Biochemist: Which surface of LolA, the bacterial outer membrane lipoprotein carrier, does this nanobody cover?

The target is: MAALSLALLAMSLAKPAPCGQFEQQKMLPGLSKPLVSPGRYGLRDGALVWHSLSPFESTLIIKGSGLYQQLPGQEPVQLASADNPLVASLASLLPAVIQGDQAALETHFVVSQEAAGLRLVPKDALLKAALEAIDVEGQPPALIRMLEPQGGQTLIQLTPGTCQ

The starting nanobody is: EVQLVESGGGTVQPGGSLRLSCEVSGTTLYQIQMGWDRQAPGKQRELVATIDSYGIIRYADSVKGRFAISRDKDKNTVYLEMNNLKPEDTAVYYCDVILYDEEGDTVFESWGQGTQVTVSS

The two are predicted to dock like this:
Amino acid sequence: MAALSLALLAMSLAKPAPCGQFEQQKMLPGLSKPLVSPGRYGLRDGALVWHSLSPFESTLIIKGSGLYQQLPGQEPVQLASADNPLVASLASLLPAVIQGDQAALETHFVVSQEAAGLRLVPKDALLKAALEAIDVEGQPPALIRMLEPQGGQTLIQLTPGTCQ
Amino acid sequence: EVQLVESGGGTVQPGGSLRLSCEVSGTTLYQIQMGWDRQAPGKQRELVATIDSYGIIRYADSVKGRFAISRDKDKNTVYLEMNNLKPEDTAVYYCDVILYDEEGDTVFESWGQGTQVTVSS
């Protein structure tokens, strides 16, 4: 009974946020304001479904070996496959952050603890060409800041909620 | 070729209200996001409010609860309702729009000429 109680306590302390809403702000050079993309996300059957509502409605499906896009009224189209190492690394990022899976993050990133949360620095040269760093704040994760080498920045706010 | 025309500015006493309008013309491009900035004399231009194509709204902290942004897609117009105005709200208010050009797969921003709002006793 004590071992079962400890297991229940451990499960009650695990706070993954498998579904919720997001708001993405992408700061592009040349614009005075970020582009804001609201949406919903969910982890289901080992896949992350990332449904953006604007500027154009689309669904990004990230699962083990690939990255898929589905536009309204269309079949999903594979954008890239696992045989592209950059795509495989980026596809694993969002699910690992949302799940709080630090071991998965450490596969491709050097993870360090900072005052406000985690800082992820890419290990791989191809990944470094796309990402300078990622900051993750909150437990469960509430804010993700992706910094690009040439000054681009993406801010993602997560609000946990029910799966749909 | 894109034109943004602001209107509705003027002089009002503290505690008063004004409604700004900005009509976008000269384009059929998709309007990703519209908004309002302001610039007071001697100050940097600052964000006031934005509204995106899905209706998501953001405000500067200094205007939350007092200002309301809205959009009328049929009239290609964005509005800023300003209530409980304070002397600190005195500025030129600029409308802007972020447009998507599908042929060039590019995004760009265009601004209006501005409208003066003055809050004085």

Structural biologist: It covers the target's loop around L31, S32 and K33, the following strand through P38, and a second loop bearing S54, P55 and F56. All structures and binding changes here are computed, not measured. Nanobody numbering is sequential, and each mutant is made from and compared with the running best.

Biochemist: What does F108L in CDR3 do?

Structural biologist: It is predicted to be tolerated, without gain. Phenylalanine and leucine both only graze the target's L31. The starting design remains the running best.

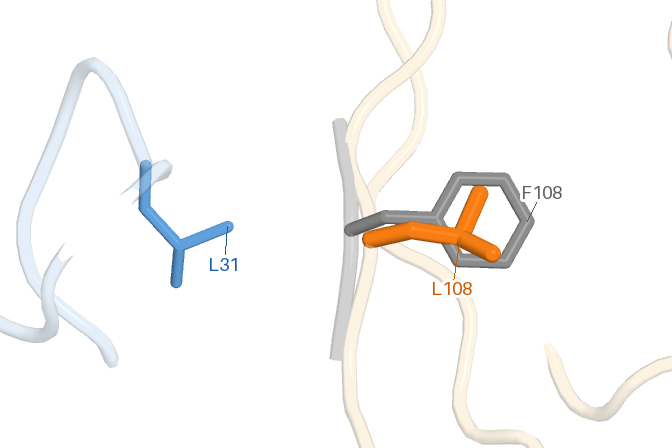
F108L beside target L31, with the old side chain gray, the new one orange and target residues blue. Only one of the repeated predictions is pictured each time, with dashes for its possible hydrogen bonds; some don't hold up in repeat predictions, and the text doesn't count them.

Biochemist: And Q33M in CDR1?

Structural biologist: Predicted affinity increases. Glutamine skims the target's K33, P34 and V36, whereas methionine settles against K33. Its flexible, nonpolar side chain may suit the lysine's hydrocarbon stem. Q33M is carried forward.

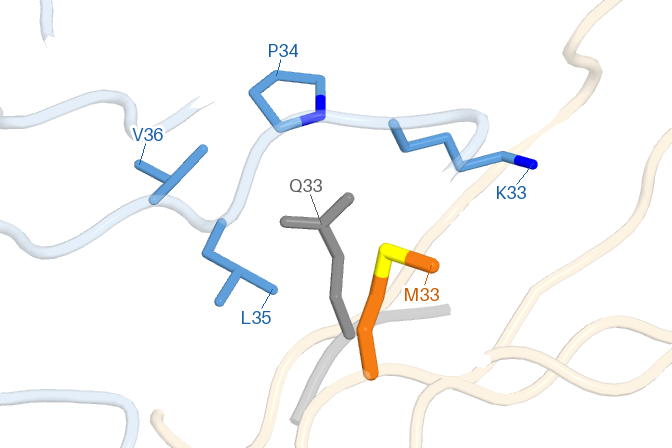
Q33M with target K33, P34, L35 and V36.

Biochemist: What about E109T in CDR3?

Structural biologist: It is predicted to weaken binding greatly and is dropped. Glutamate hydrogen-bonds to the backbone and side chain of target S32 and forms a salt bridge with target K33. The mutant cannot be placed reliably, but a short, neutral threonine probably cannot reproduce that network.

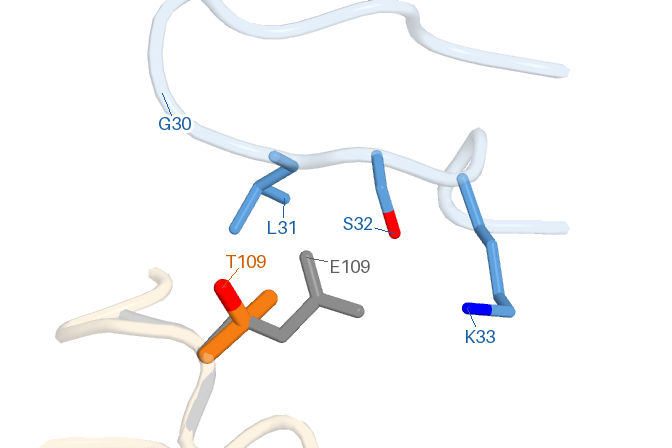
E109T laid onto the earlier pose, near target S32 and K33.

Biochemist: How does Y54G in CDR2 fare?

Structural biologist: It is predicted to be advantageous and joins the running best. Tyrosine rests on the target's L53 and S54; glycine only brushes S54 and P55. The binder's I32 gains packing against target L35 and F56, while its Y30 loses a hydrogen bond to the target's P55 backbone. Removing the ring may let the loops settle differently.

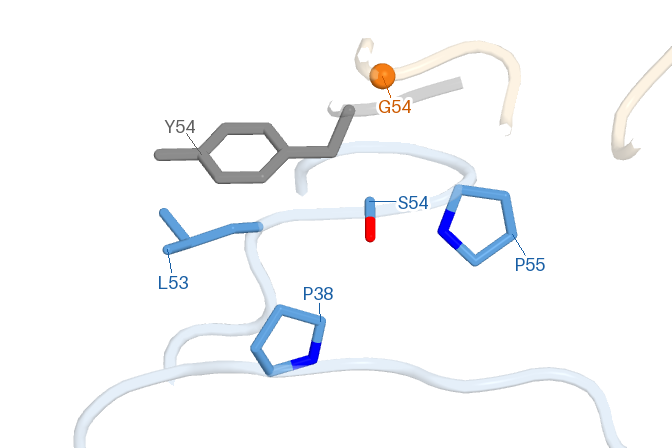
Y54G with target P38, L53, S54 and P55.

Biochemist: And T50V/I56L, both in CDR2?

Structural biologist: The pair is predicted to strengthen binding, and both are kept. Valine meets target K33 as threonine does, while leucine keeps target P38 and adds V36. The binder's D52 also gains packing against target P55, and its R58 a hydrogen bond to the target's P34 backbone. Better nonpolar coverage of the strand may help, though neither edit can take sole credit.

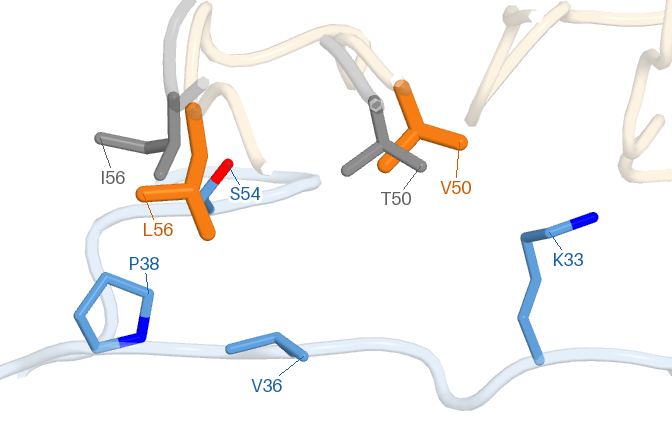
T50V/I56L with target K33, V36, P38 and S54.

Biochemist: What happens with V107F in CDR3?

Structural biologist: Predicted affinity hardly moves, so valine stays. It contacts the target's L31, and phenylalanine reaches L28 and L35 as well. The contacts don't explain why that wider reach brings no gain.

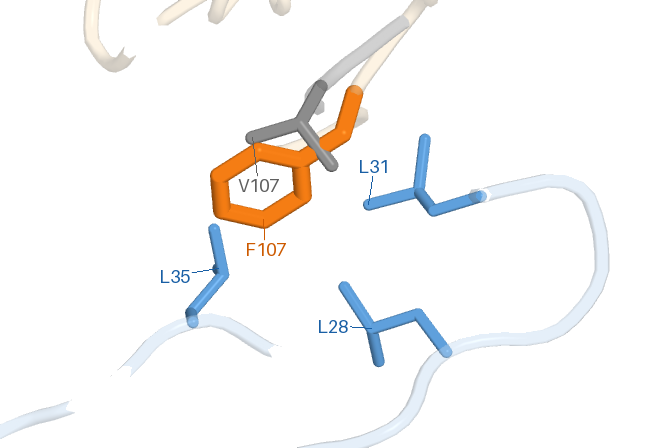
V107F with target L28, L31 and L35.

Biochemist: And M33Q, restoring the original residue?

Structural biologist: The reversal is predicted to be tolerated. Methionine now lies against the target's K33 and L35, while glutamine only skims that stretch. Methionine stays, but its earlier advantage seems to depend on the surrounding residues.

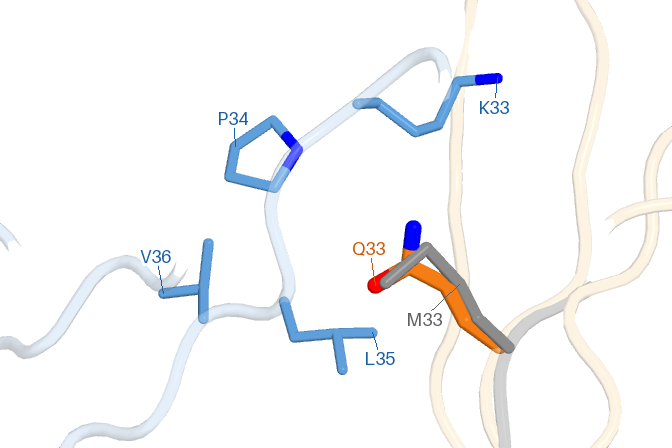
M33Q with target K33, P34, L35 and V36.

Biochemist: What about Y100L/E109W in CDR3?

Structural biologist: Predicted affinity decreases sharply, and neither is kept. In the running best, Y100 leans on target F56 and E109 engages target S32 and K33. The mutant has no dependable placement. Given E109T, losing glutamate is a plausible cause, but this pair doesn't isolate it.

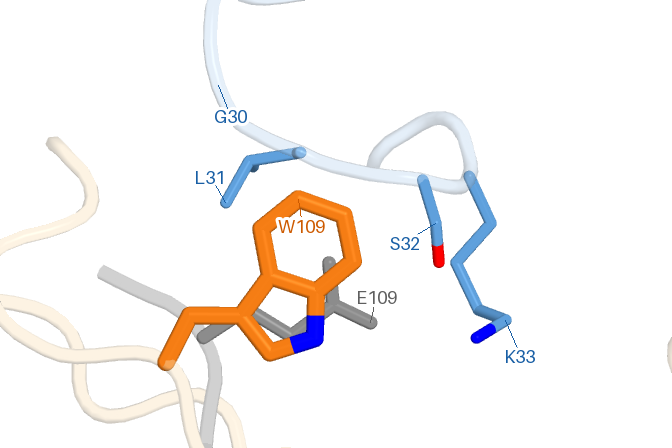
E109W laid onto the earlier pose, near target S32 and K33.

Biochemist: And G54L/Y100A?

Structural biologist: This mutant is predicted to be very damaging and is discarded. The binder's G54 now shares a backbone-to-backbone hydrogen bond with target P55. Leucine might disturb that fit, while alanine removes the ring touching target F56. The new arrangement is uncertain, as is each edit's share.

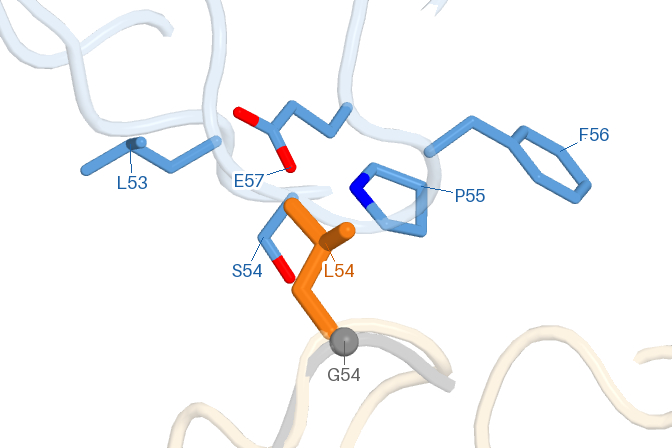
G54L laid onto the earlier pose, near target S54, P55 and F56.

Biochemist: How about Y30H/I98R, in CDR1 and CDR3?

Structural biologist: Together they are predicted to weaken binding severely, so the running best stands. Its Y30 contacts target F56, and its I98 sits against target L31 and L35. No convincing complex emerges. A charge beside those leucines could be costly, though histidine may contribute.

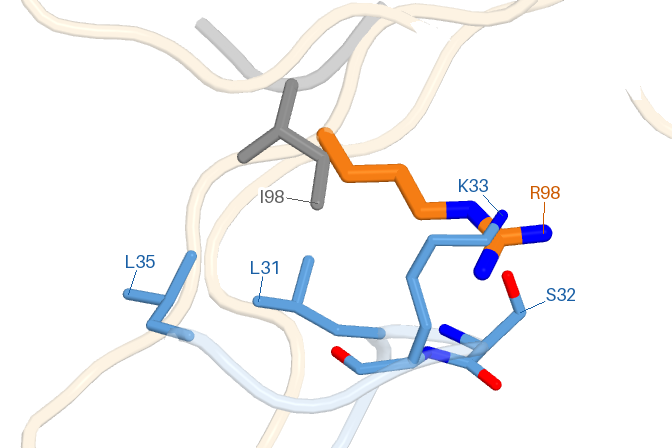
I98R laid onto the earlier pose, near target L31 and L35.

Biochemist: And G54D/I98D?

Structural biologist: Predicted affinity decreases steeply; both are dropped. One aspartate replaces the glycine bonded to target P55, the other the isoleucine against target L31 and L35. The new contacts are unclear, but either carboxylate might lose water without finding a partner.

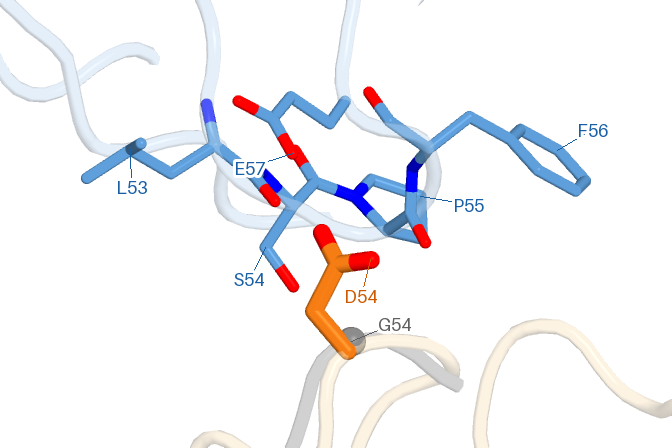
G54D laid onto the earlier pose, near target P55, F56 and E57.

Biochemist: What does V50T/Y100L do?

Structural biologist: It is predicted to be tolerated, leaving the running best unchanged. Threonine keeps valine's contact with target K33, while leucine loses tyrosine's with target F56. The binder's I32 trades target L35 for P55, its R58 loses the bond to target P34, and its E109 loses packing on target S32. Y100 thus looks replaceable, pointing to E109W as the likelier problem in Y100L/E109W.

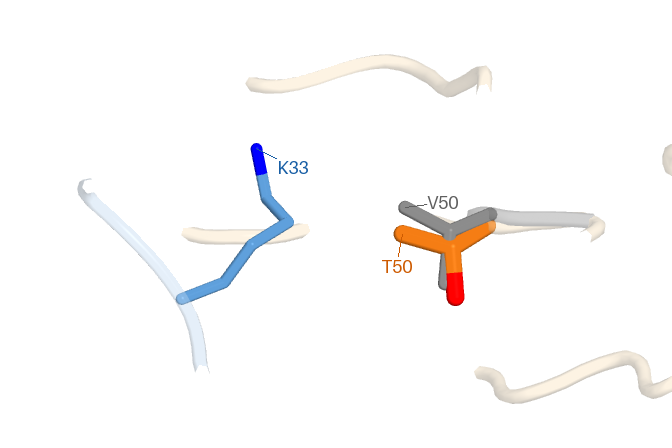
V50T with target K33.

Biochemist: And I98A alone?

Structural biologist: It is predicted to be highly damaging and is rejected. No trustworthy placement results, but alanine is presumably too small to span the target's L31 and L35 as isoleucine does. A need for nonpolar bulk would also fit the arginine and aspartate mutants.

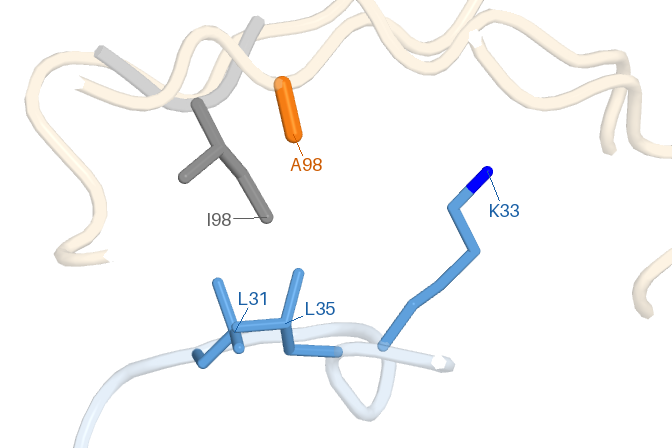
I98A with target L31, K33 and L35.

Biochemist: What about Y30M?

Structural biologist: Predicted binding is essentially unchanged, and tyrosine stays. Both side chains rest against the target's F56, suggesting that this contact doesn't require an aromatic ring.

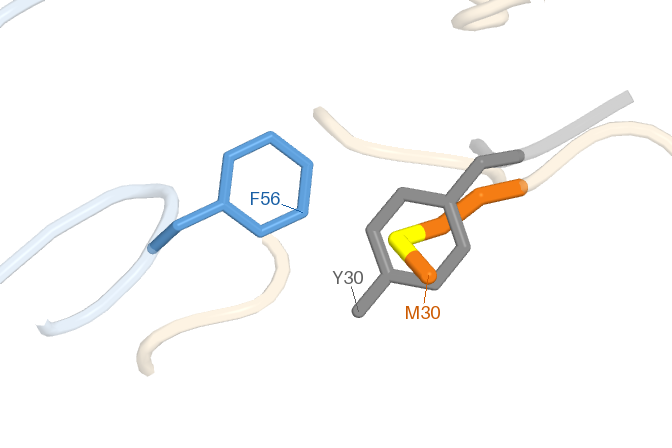
Y30M with target F56.

Biochemist: And G55L/R58F in CDR2?

Structural biologist: The pair is predicted to weaken binding greatly and is set aside. The binder's G55 grazes target S54, while its R58 bonds to the target's P34 backbone and lies against V36. The mutant's position is unresolved. Leucine may strain the turn, and phenylalanine's side chain cannot donate that hydrogen bond; either could matter.

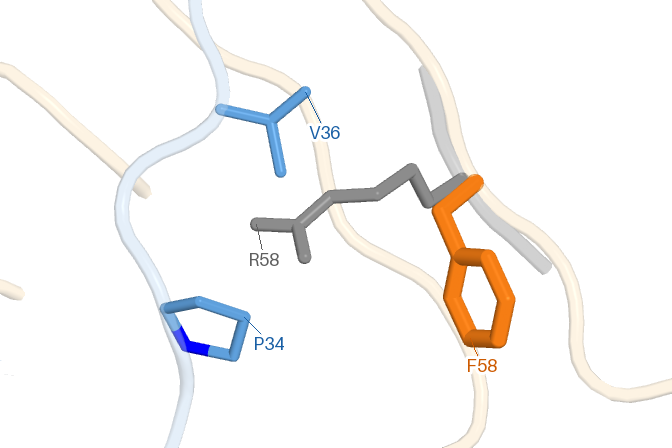
R58F laid onto the earlier pose, near target P34 and V36.

Biochemist: How does D52L in CDR2 fare?

Structural biologist: Predicted affinity decreases by a wide margin, so aspartate stays. It hydrogen-bonds to target S54 and touches P55, whereas leucine meets target V36. The binder's G54 loses its bond to target P55, and its I32 and M33 leave target L35. New contacts, including binder Y30's hydrogen bond to target P55 and binder R58's salt bridge with target E23, apparently cannot compensate.

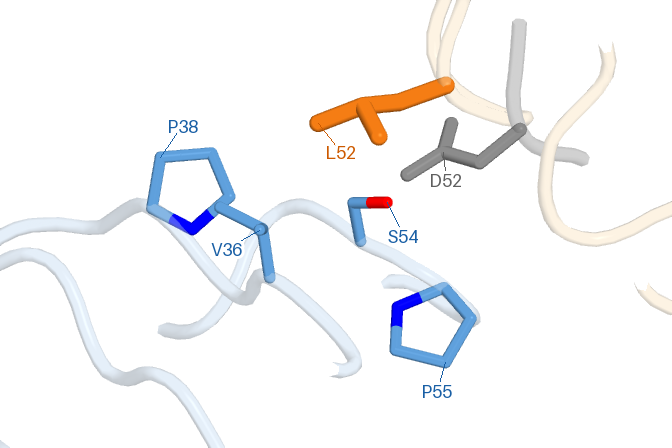
D52L with target V36, P38, S54 and P55.

Biochemist: And E109D?

Structural biologist: It is predicted to be severely damaging and is not kept. The complex cannot be modelled with confidence. Aspartate retains the charge but is one carbon shorter, suggesting that glutamate's reach to target S32 and K33 matters.

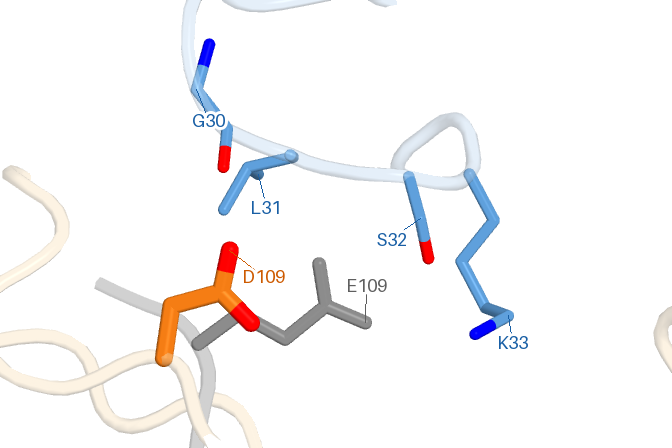
E109D laid onto the earlier pose, near target S32 and K33.

Biochemist: Which design is best overall?

Structural biologist: The one carrying Q33M/T50V/Y54G/I56L. Its predicted binding is far stronger than the starting design's, with moderate confidence in the modelled interface.

Its sequence is: EVQLVESGGGTVQPGGSLRLSCEVSGTTLYQIMMGWDRQAPGKQRELVAVIDSGGLIRYADSVKGRFAISRDKDKNTVYLEMNNLKPEDTAVYYCDVILYDEEGDTVFESWGQGTQVTVSS

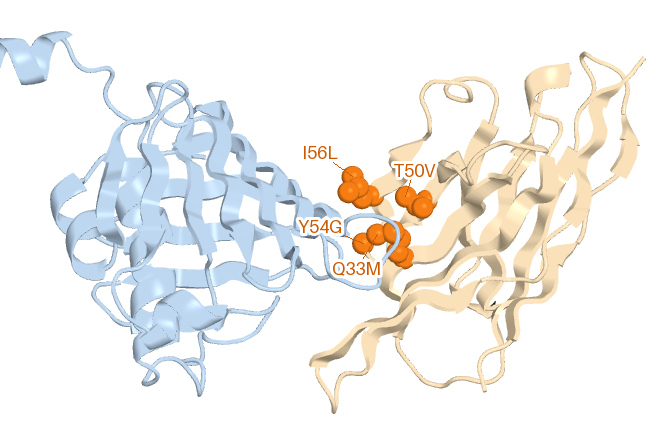
The whole final complex, with the target pale blue, the binder pale orange and side chains that differ from the start as orange spheres.

Biochemist: So what does this target want from a binder?

Structural biologist: The predictions favor acidic partners for target K33, supplied by the binder's D37, D96 and E109, with nonpolar packing from its M33, L47 and V50. Single edits make the strongest case for three binder residues: glutamate at 109, long enough to engage target S32 and K33; a bulky nonpolar isoleucine at 98, against target L31 and L35; and aspartate at 52, hydrogen-bonding to target S54.

They also favor glycine at binder position 54, close to the target's P55 backbone, and the binder's V50 and L56 as a pair. Binder positions 30, 33, 100, 107 and 108 appear to allow some variation. The predictions argue against shortening the binder's E109, shrinking or charging its I98, putting leucine in place of its D52, or replacing its G55 and R58 together with bulky nonpolar residues.